# Nanobody variants against a ferredoxin-like oxidoreductase subunit

The target is the delta subunit of a bacterial 2-oxoglutarate/2-oxoacid ferredoxin oxidoreductase, a ferredoxin-like 4Fe-4S binding protein.

Target sequence: MTRQVKRWKVPQGHVYVSDDICKGCGFCIEYCPRNVLAPAKRFNVKGYHPPEVVDADACVMCGFCELVCPDFAIWTEKQTSSGGDEPGEAAHHQNTEDPKTR

Starting nanobody (VHH): QVQLVESGGGMVQPGGSLRLSCAASGFTGDYIQESWVRRAPGKGPEWVSTIDVNDGQTYYADSVKGRFTISRDNAKNTLYLQMNSLKPEDTALYYCARLSYDRRPGKKSNHWGQGTQVTVSS

Co-folded model of the target and the binder:
Amino acid sequence: MTRQVKRWKVPQGHVYVSDDICKGCGFCIEYCPRNVLAPAKRFNVKGYHPPEVVDADACVMCGFCELVCPDFAIWTEKQTSSGGDEPGEAAHHQNTEDPKTR
Amino acid sequence: QVQLVESGGGMVQPGGSLRLSCAASGFTGDYIQESWVRRAPGKGPEWVSTIDVNDGQTYYADSVKGRFTISRDNAKNTLYLQMNSLKPEDTALYYCARLSYDRRPGKKSNHWGQGTQVTVSS
């Protein structure tokens, strides 16, 4: 069964990692412009070290970790004014409405 | 079918300016952010700038802060990067990228353009 998604609070929202879909390529860690991430000590079910947040205050929510992840195992979500539509849900719940009531 | 097309690259002397454009077409559903990413010869991708779709907030790599400005024209579905005070180290292939959300089956996808070359040399 898929392990739970890990979550870290950062100044403007959260960073999420789905451990068991990560294949340990290290791109998100290497290319993070703020050095927010490092390999976790834990292993996922495939024997890889997924990323974890080691410097949460440095994260600027640029989303580059998500862009470079070939497995989409890491992503960010901004804190909304109401605390988010569906925290910890699939990213599509961040747009369950029309594009923001503008 | 979705497409991102960059334009506006070229050759410029140090201190010069360029404005890159990225026209998006064919996208349906929502997206999370758009970014500029550059790739210098022999190097991996380097994040340059991001604009958040929800609040319009912009973010910049330290190496370009104060010189580059990301912006978006929603009516034209076009992303821009205004690059001022260009330096030789800004020489790279510049890509736009969009992180989208696909409601069916409720998963994310990324899309990259083909890149536009920026060359800054004296």
């Amino acid at each position: 069964m898929t392990r739970q998604v890990k979550r870290w609070k950062v100044p403007q929202g959260h960073v999420y990692v789905s451990d068991d879909i990560c294949k340990g390529c290290g791109f998100c860690i290497e290319y993070c412009p703020r050095n927010v991430l490092a390999p976790a000590k834990r292993f996922n079910v495939k024997g890889y070290h997924p990323p974890e947040v080691v410097d949460a205050d440095a994260c600027v929510m640029c989303g580059f970790c998500e862009l470079v992840c070939p497995d989409f195992a890491i992503w960010t979500e901004k804190q909304t004014s109401s605390g988010g539509d569906e925290p910890g849900e699939a990213a599509h719940h961040q747009n369950t409405e029309d594009p923001k009531t503008r | 079918q979705v497409q991102l097309v960059e334009s506006g690259g070229g050759m410029v002397q140090p201190g010069g300016s360029l404005r890159l454009s990225c026209a998006a077409s064919g996208f349906t559903g929502d997206y999370i952010q758009e970014s500029w990413v550059r790739r210098a010869p022999g190097k991996g991708p380097e994040w340059v700038s991001t604009i958040d779709v929800n609040d319009g907030q912009t973010y910049y790599a330290d190496s370009v802060k104060g010189r580059f400005t990301i912006s978006r024209d929603n009516a034209k579905n076009t992303l821009y990067l205004q690059m001022n005070s260009l330096k030789p180290e800004d020489t790279a292939l510049y890509y736009c990228a969009r992180l989208s959300y696909d409601r069916r089956p409720g998963k994310k996808s990324n899309h990259w353009g083909q890149g536009t070359q920026v060359t800054v040399s004296s």

The site centres on a target helix carrying F64, E66 and L67, with neighbouring loops and a strand from W75 to K78. The starting binder meets it with its framework and its variable loops, CDR1, CDR2 and CDR3. Numbering is sequential along each chain and follows no antibody scheme.

All structures and binding effects here are predicted by computation, not measured in a laboratory. Each round makes one replacement in the incumbent, the best design so far, and only improvements are carried forward.

## Round 1: I32V

For I32V, predicted binding is steady, and the incumbent stays. The pose shifts, but neither isoleucine nor the shorter valine keeps a target contact at this CDR1 position, so there is probably little to lose.

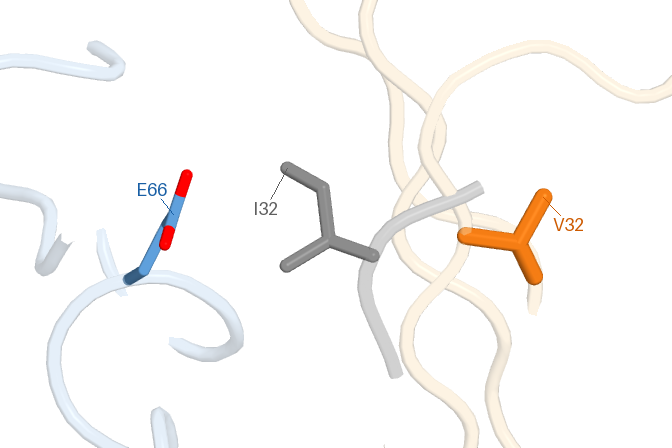
I32V near target E66, with the old side chain gray, the new one orange and target residues blue. Dashes in these pictures mark polar contacts in a single prediction; the discussion ignores those that don't recur across predictions.

## Round 2: A97W

The predicted effect of A97W, judged against the incumbent, is a large reduction in binding. This CDR3 alanine rests against target L67, whereas the tryptophan variant cannot be placed reliably. The space probably cannot hold so large a ring.

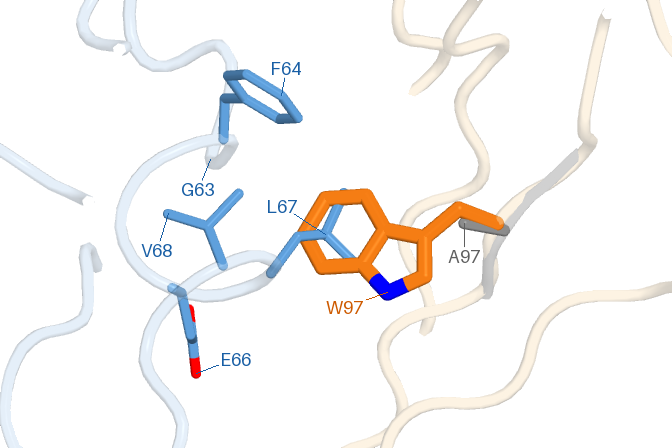
A97W laid onto the earlier design's pose, beside target F64, E66 and L67.

## Round 3: K108R

K108R is predicted to bind far more tightly and becomes the incumbent. In CDR3, lysine lies against target E66 and forms a salt bridge with it. Arginine keeps that bridge, adds one to target E77, packs against W75 and hydrogen-bonds to the T76 backbone.

Its flat, charged guanidinium group donates hydrogen bonds in several directions, which plausibly lets it span helix and strand. The pose shifts, and binder Q33 loses its hydrogen bond to the backbone of target G63.

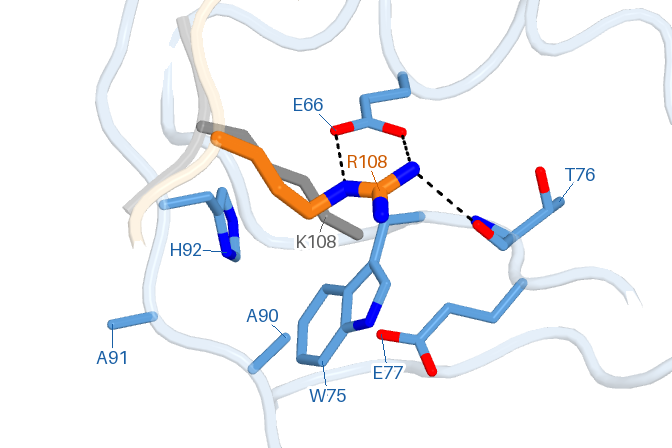
K108R, with the old binder laid onto the new pose, near target E66, W75, T76 and E77.

## Round 4: H111L

If H111L is applied, predicted binding falls sharply. The CDR3 histidine leans on target N95, while leucine finds no lasting partner and the pose moves. A polar ring may suit that amide better than a hydrocarbon does.

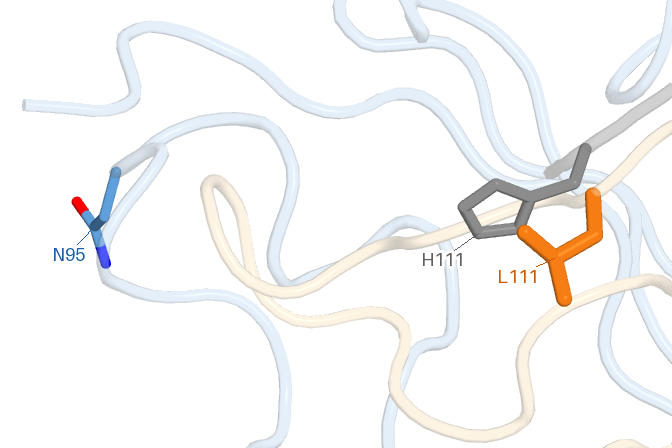
H111L beside target N95.

## Round 5: Q57H

In the Q57H variant, the modelled interaction is weakened. This CDR2 glutamine has no stable target contact in the incumbent, and histidine only grazes target K78 in an altered pose. These contacts do not explain the loss.

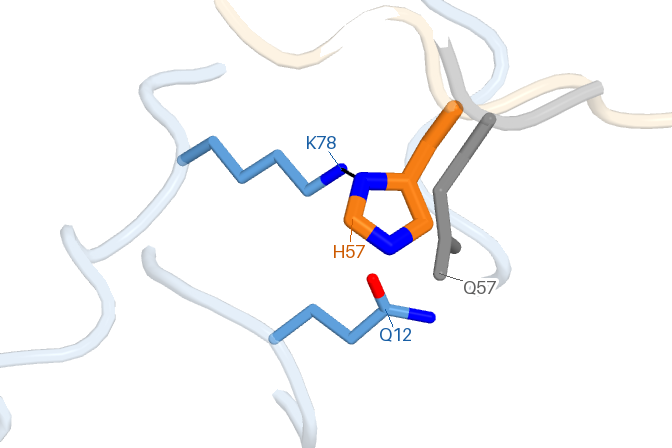
Q57H near target Q12 and K78.

## Round 6: R108H

With R108H, affinity is expected to decrease greatly. Histidine hydrogen-bonds to target E66 and sits against E66 and W75, but arginine's salt bridges and its bond to target T76 disappear. The pose changes, and binder N110 loses its packing against target L67. Shorter and mostly uncharged, histidine probably lacks the reach and charge that suit this acidic patch.

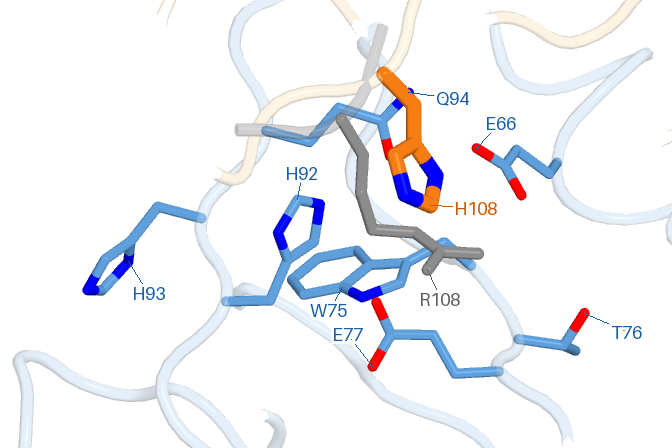
R108H with target E66, W75, T76 and E77.

## Round 7: L99F

For L99F, predicted binding is much lower. The CDR3 leucine fits against target E66, but phenylalanine yields no dependable pose. Both are hydrophobic, so the likely problem is the ring's size and rigidity.

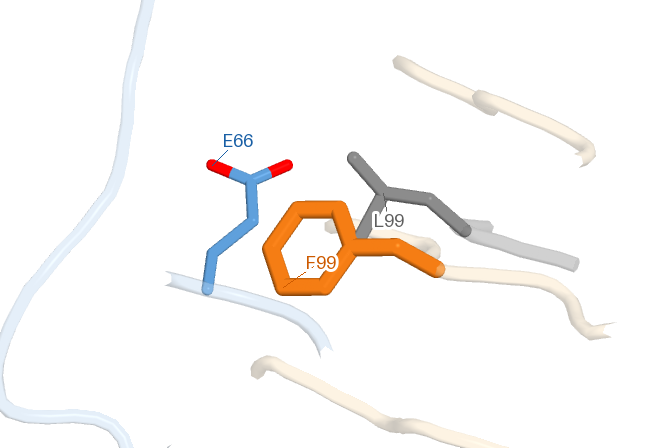
L99F beside target E66.

## Round 8: N110L

The computed effect of N110L on binding is a large reduction. This CDR3 asparagine nestles against target L67 and F72, while the leucine variant has no trustworthy placement. Despite those hydrophobic neighbours, the position may need a polar tip.

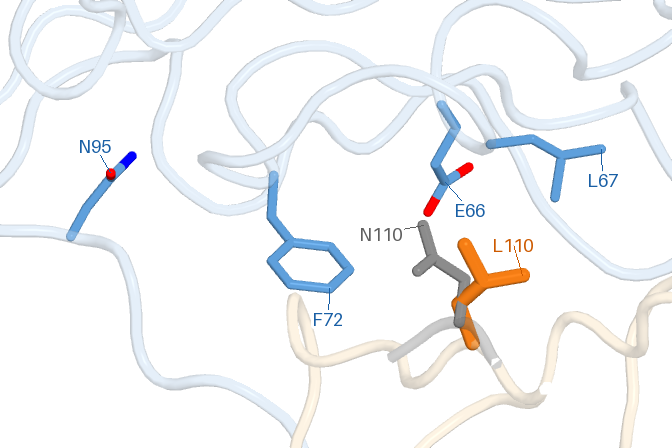
N110L near target E66, L67, F72 and N95.

## Round 9: S109K

S109K is predicted to bind far more loosely than the incumbent. The CDR3 serine brushes target F72 and H93, and lysine brushes only F72 as the pose shifts. Such faint contacts cannot account for the drop, though added bulk or charge might disturb the loop.

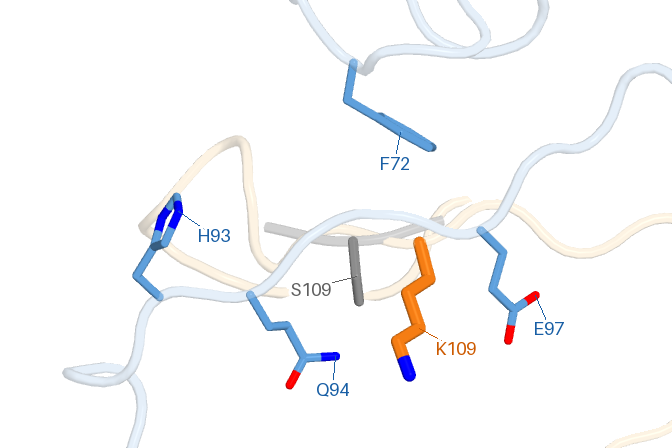
S109K near target F72, H93, Q94 and E97.

## Round 10: Q33N

If Q33N is made, modelled binding drops steeply. In the incumbent, this CDR1 glutamine hydrogen-bonds to the backbone of target M61. Asparagine merely skims target C62, and the pose moves. It carries the same amide on a chain one carbon shorter, which suggests that reach matters.

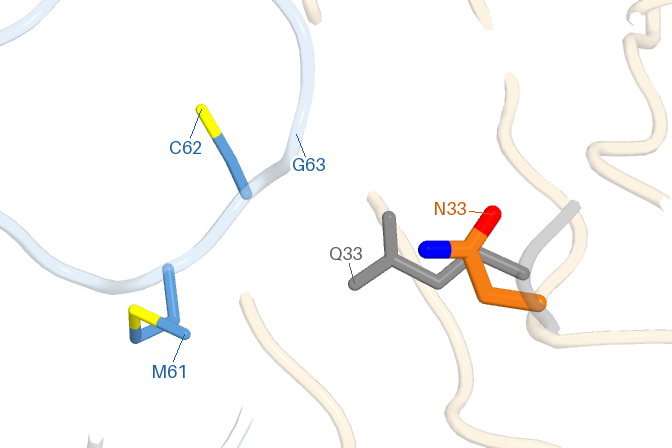
Q33N beside target M61, C62 and G63.

## Round 11: D52E

In the D52E variant, the predicted interaction is greatly weakened. The CDR2 aspartate forms a salt bridge with target K78, whereas glutamate makes only glancing contact with target M61 and K78. The pose shifts, and binder Q33 loses its bond to M61. The charge is unchanged, so the extra length probably spoils the geometry.

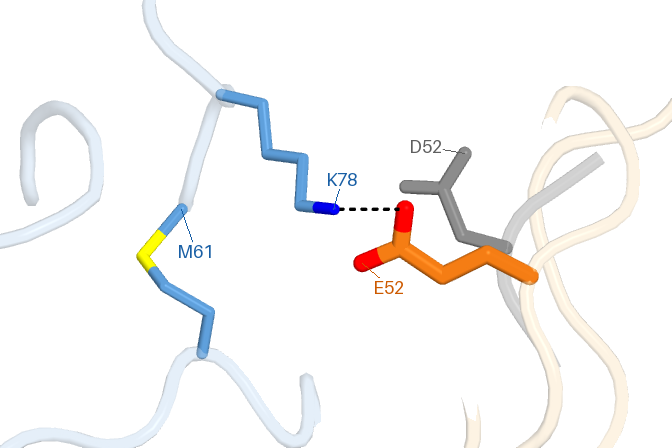
D52E with target M61 and K78.

## Round 12: N110K

With N110K, affinity is expected to increase, and the variant becomes the incumbent. Lysine retains asparagine's packing against target L67 and F72 and adds hydrogen bonds to the backbones of target E66, L67 and C69.

Carbonyls at a helix's end often lack hydrogen-bond partners and welcome a positive group. Lysine's carbon chain seems to supply the packing while its amine serves those carbonyls, which leucine could not do.

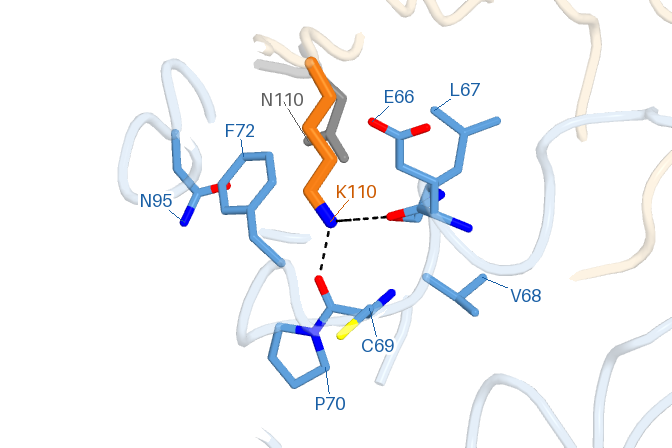
N110K among target E66, L67, C69 and F72.

## Round 13: Y59L

For Y59L, predicted binding is higher, making it the new incumbent. This CDR2 position trades tyrosine's hydrogen bonds to target Q12 and K78 for leucine's packing against target V60 and C62. Exposed hydrogen bonds compete with water, so covering nonpolar surface may be worth more here.

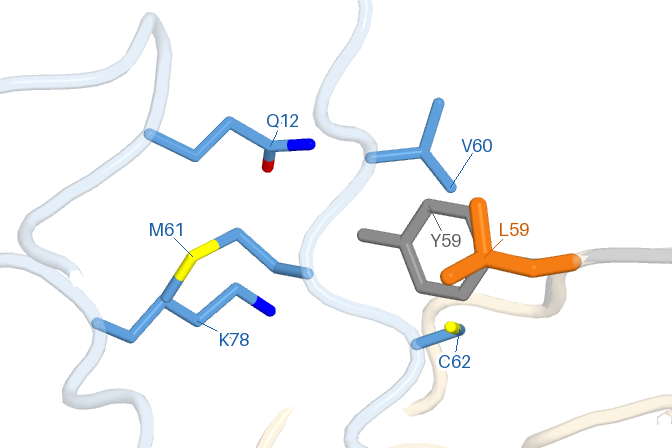
Y59L with target Q12, V60, C62 and K78.

## Round 14: Y31K

The predicted effect of Y31K on binding is neutral, and the incumbent stands. At this position in the binder's CDR1, neither tyrosine nor lysine holds a contact with the target.

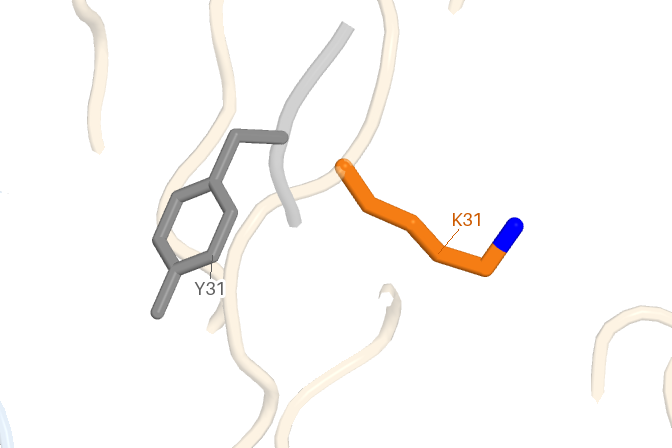
Y31K, with the old binder laid onto the new pose and no target residue close enough to draw.

## Round 15: R103K

R103K is predicted to bind on par with the incumbent and is not kept. Neither side chain engages the target steadily from this part of CDR3. The choice between arginine and lysine, so important at binder position 108, seems to matter little without a partner.

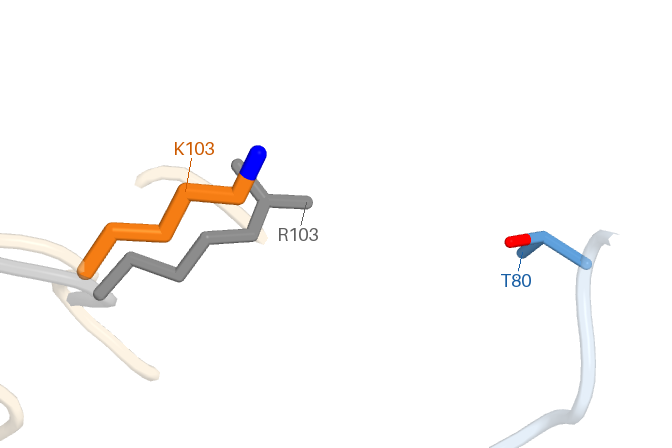
R103K near target T80.

## Round 16: Y31E

If Y31E is applied, predicted binding stays flat, so binder Y31 remains. Glutamate, like tyrosine, makes no persistent target contact. Aromatic, positive and negative side chains fare alike, as expected outside the interface.

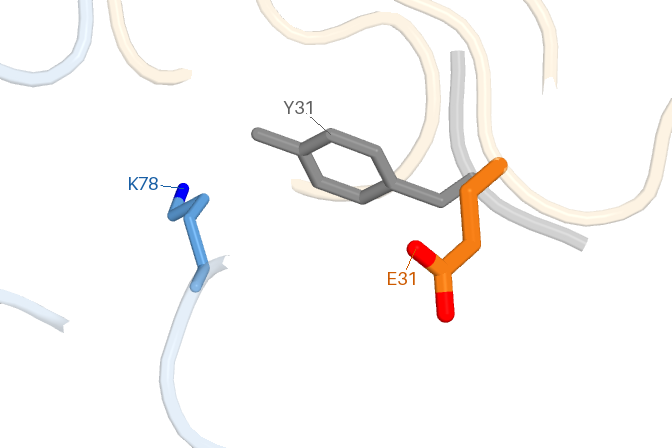
Y31E with target K78.

## The best design: K108R, N110K and Y59L

The top-ranked variant carries these three replacements and is predicted to bind far better than the start, with a confidently modelled interface.

Final sequence: QVQLVESGGGMVQPGGSLRLSCAASGFTGDYIQESWVRRAPGKGPEWVSTIDVNDGQTLYADSVKGRFTISRDNAKNTLYLQMNSLKPEDTALYYCARLSYDRRPGKRSKHWGQGTQVTVSS

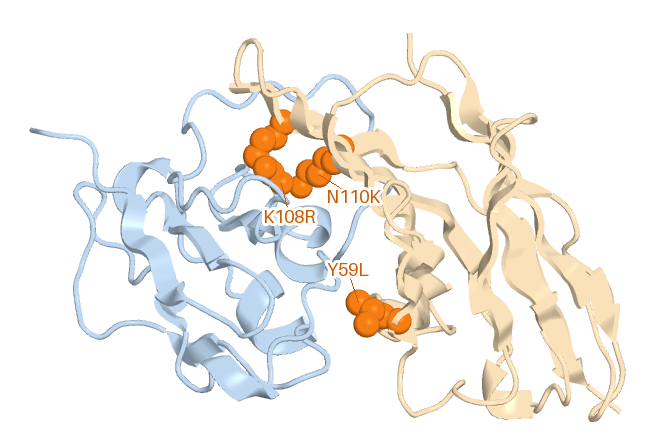
The whole final complex, with the target pale blue, the binder pale orange and side chains that differ from the start as orange spheres.

## What this target wants from a binder

The predictions favor long, positive side chains at two CDR3 positions. Arginine at 108 links target E66 and E77, and lysine at 110 combines packing with hydrogen bonds to the target backbone.

They also favor compact nonpolar residues: binder A97 against target L67, binder L99 against target G63, E66 and L67, and binder L59 against target V60 and C62. Framework residues V37, P45, W47 and W112 cover the hydrophobic patch around target F64 and L67, although no round tests them.

Polar contacts appear to depend on length, with binder Q33 reaching the backbone of target M61 and binder D52 pairing with target K78, as the untested D55 also does. Binder Q57, which hydrogen-bonds to target Q12 and K78 in the final model, is preferred over histidine. Binder S109 and H111 also outrank their replacements, for less clear reasons.

The predictions argue against bulky aromatics at binder positions 97 and 99, histidine at 108, leucine at 110, a shorter amide at 33 and a longer acid at 52. The replacements tried at 31, 32 and 103 make little predicted difference.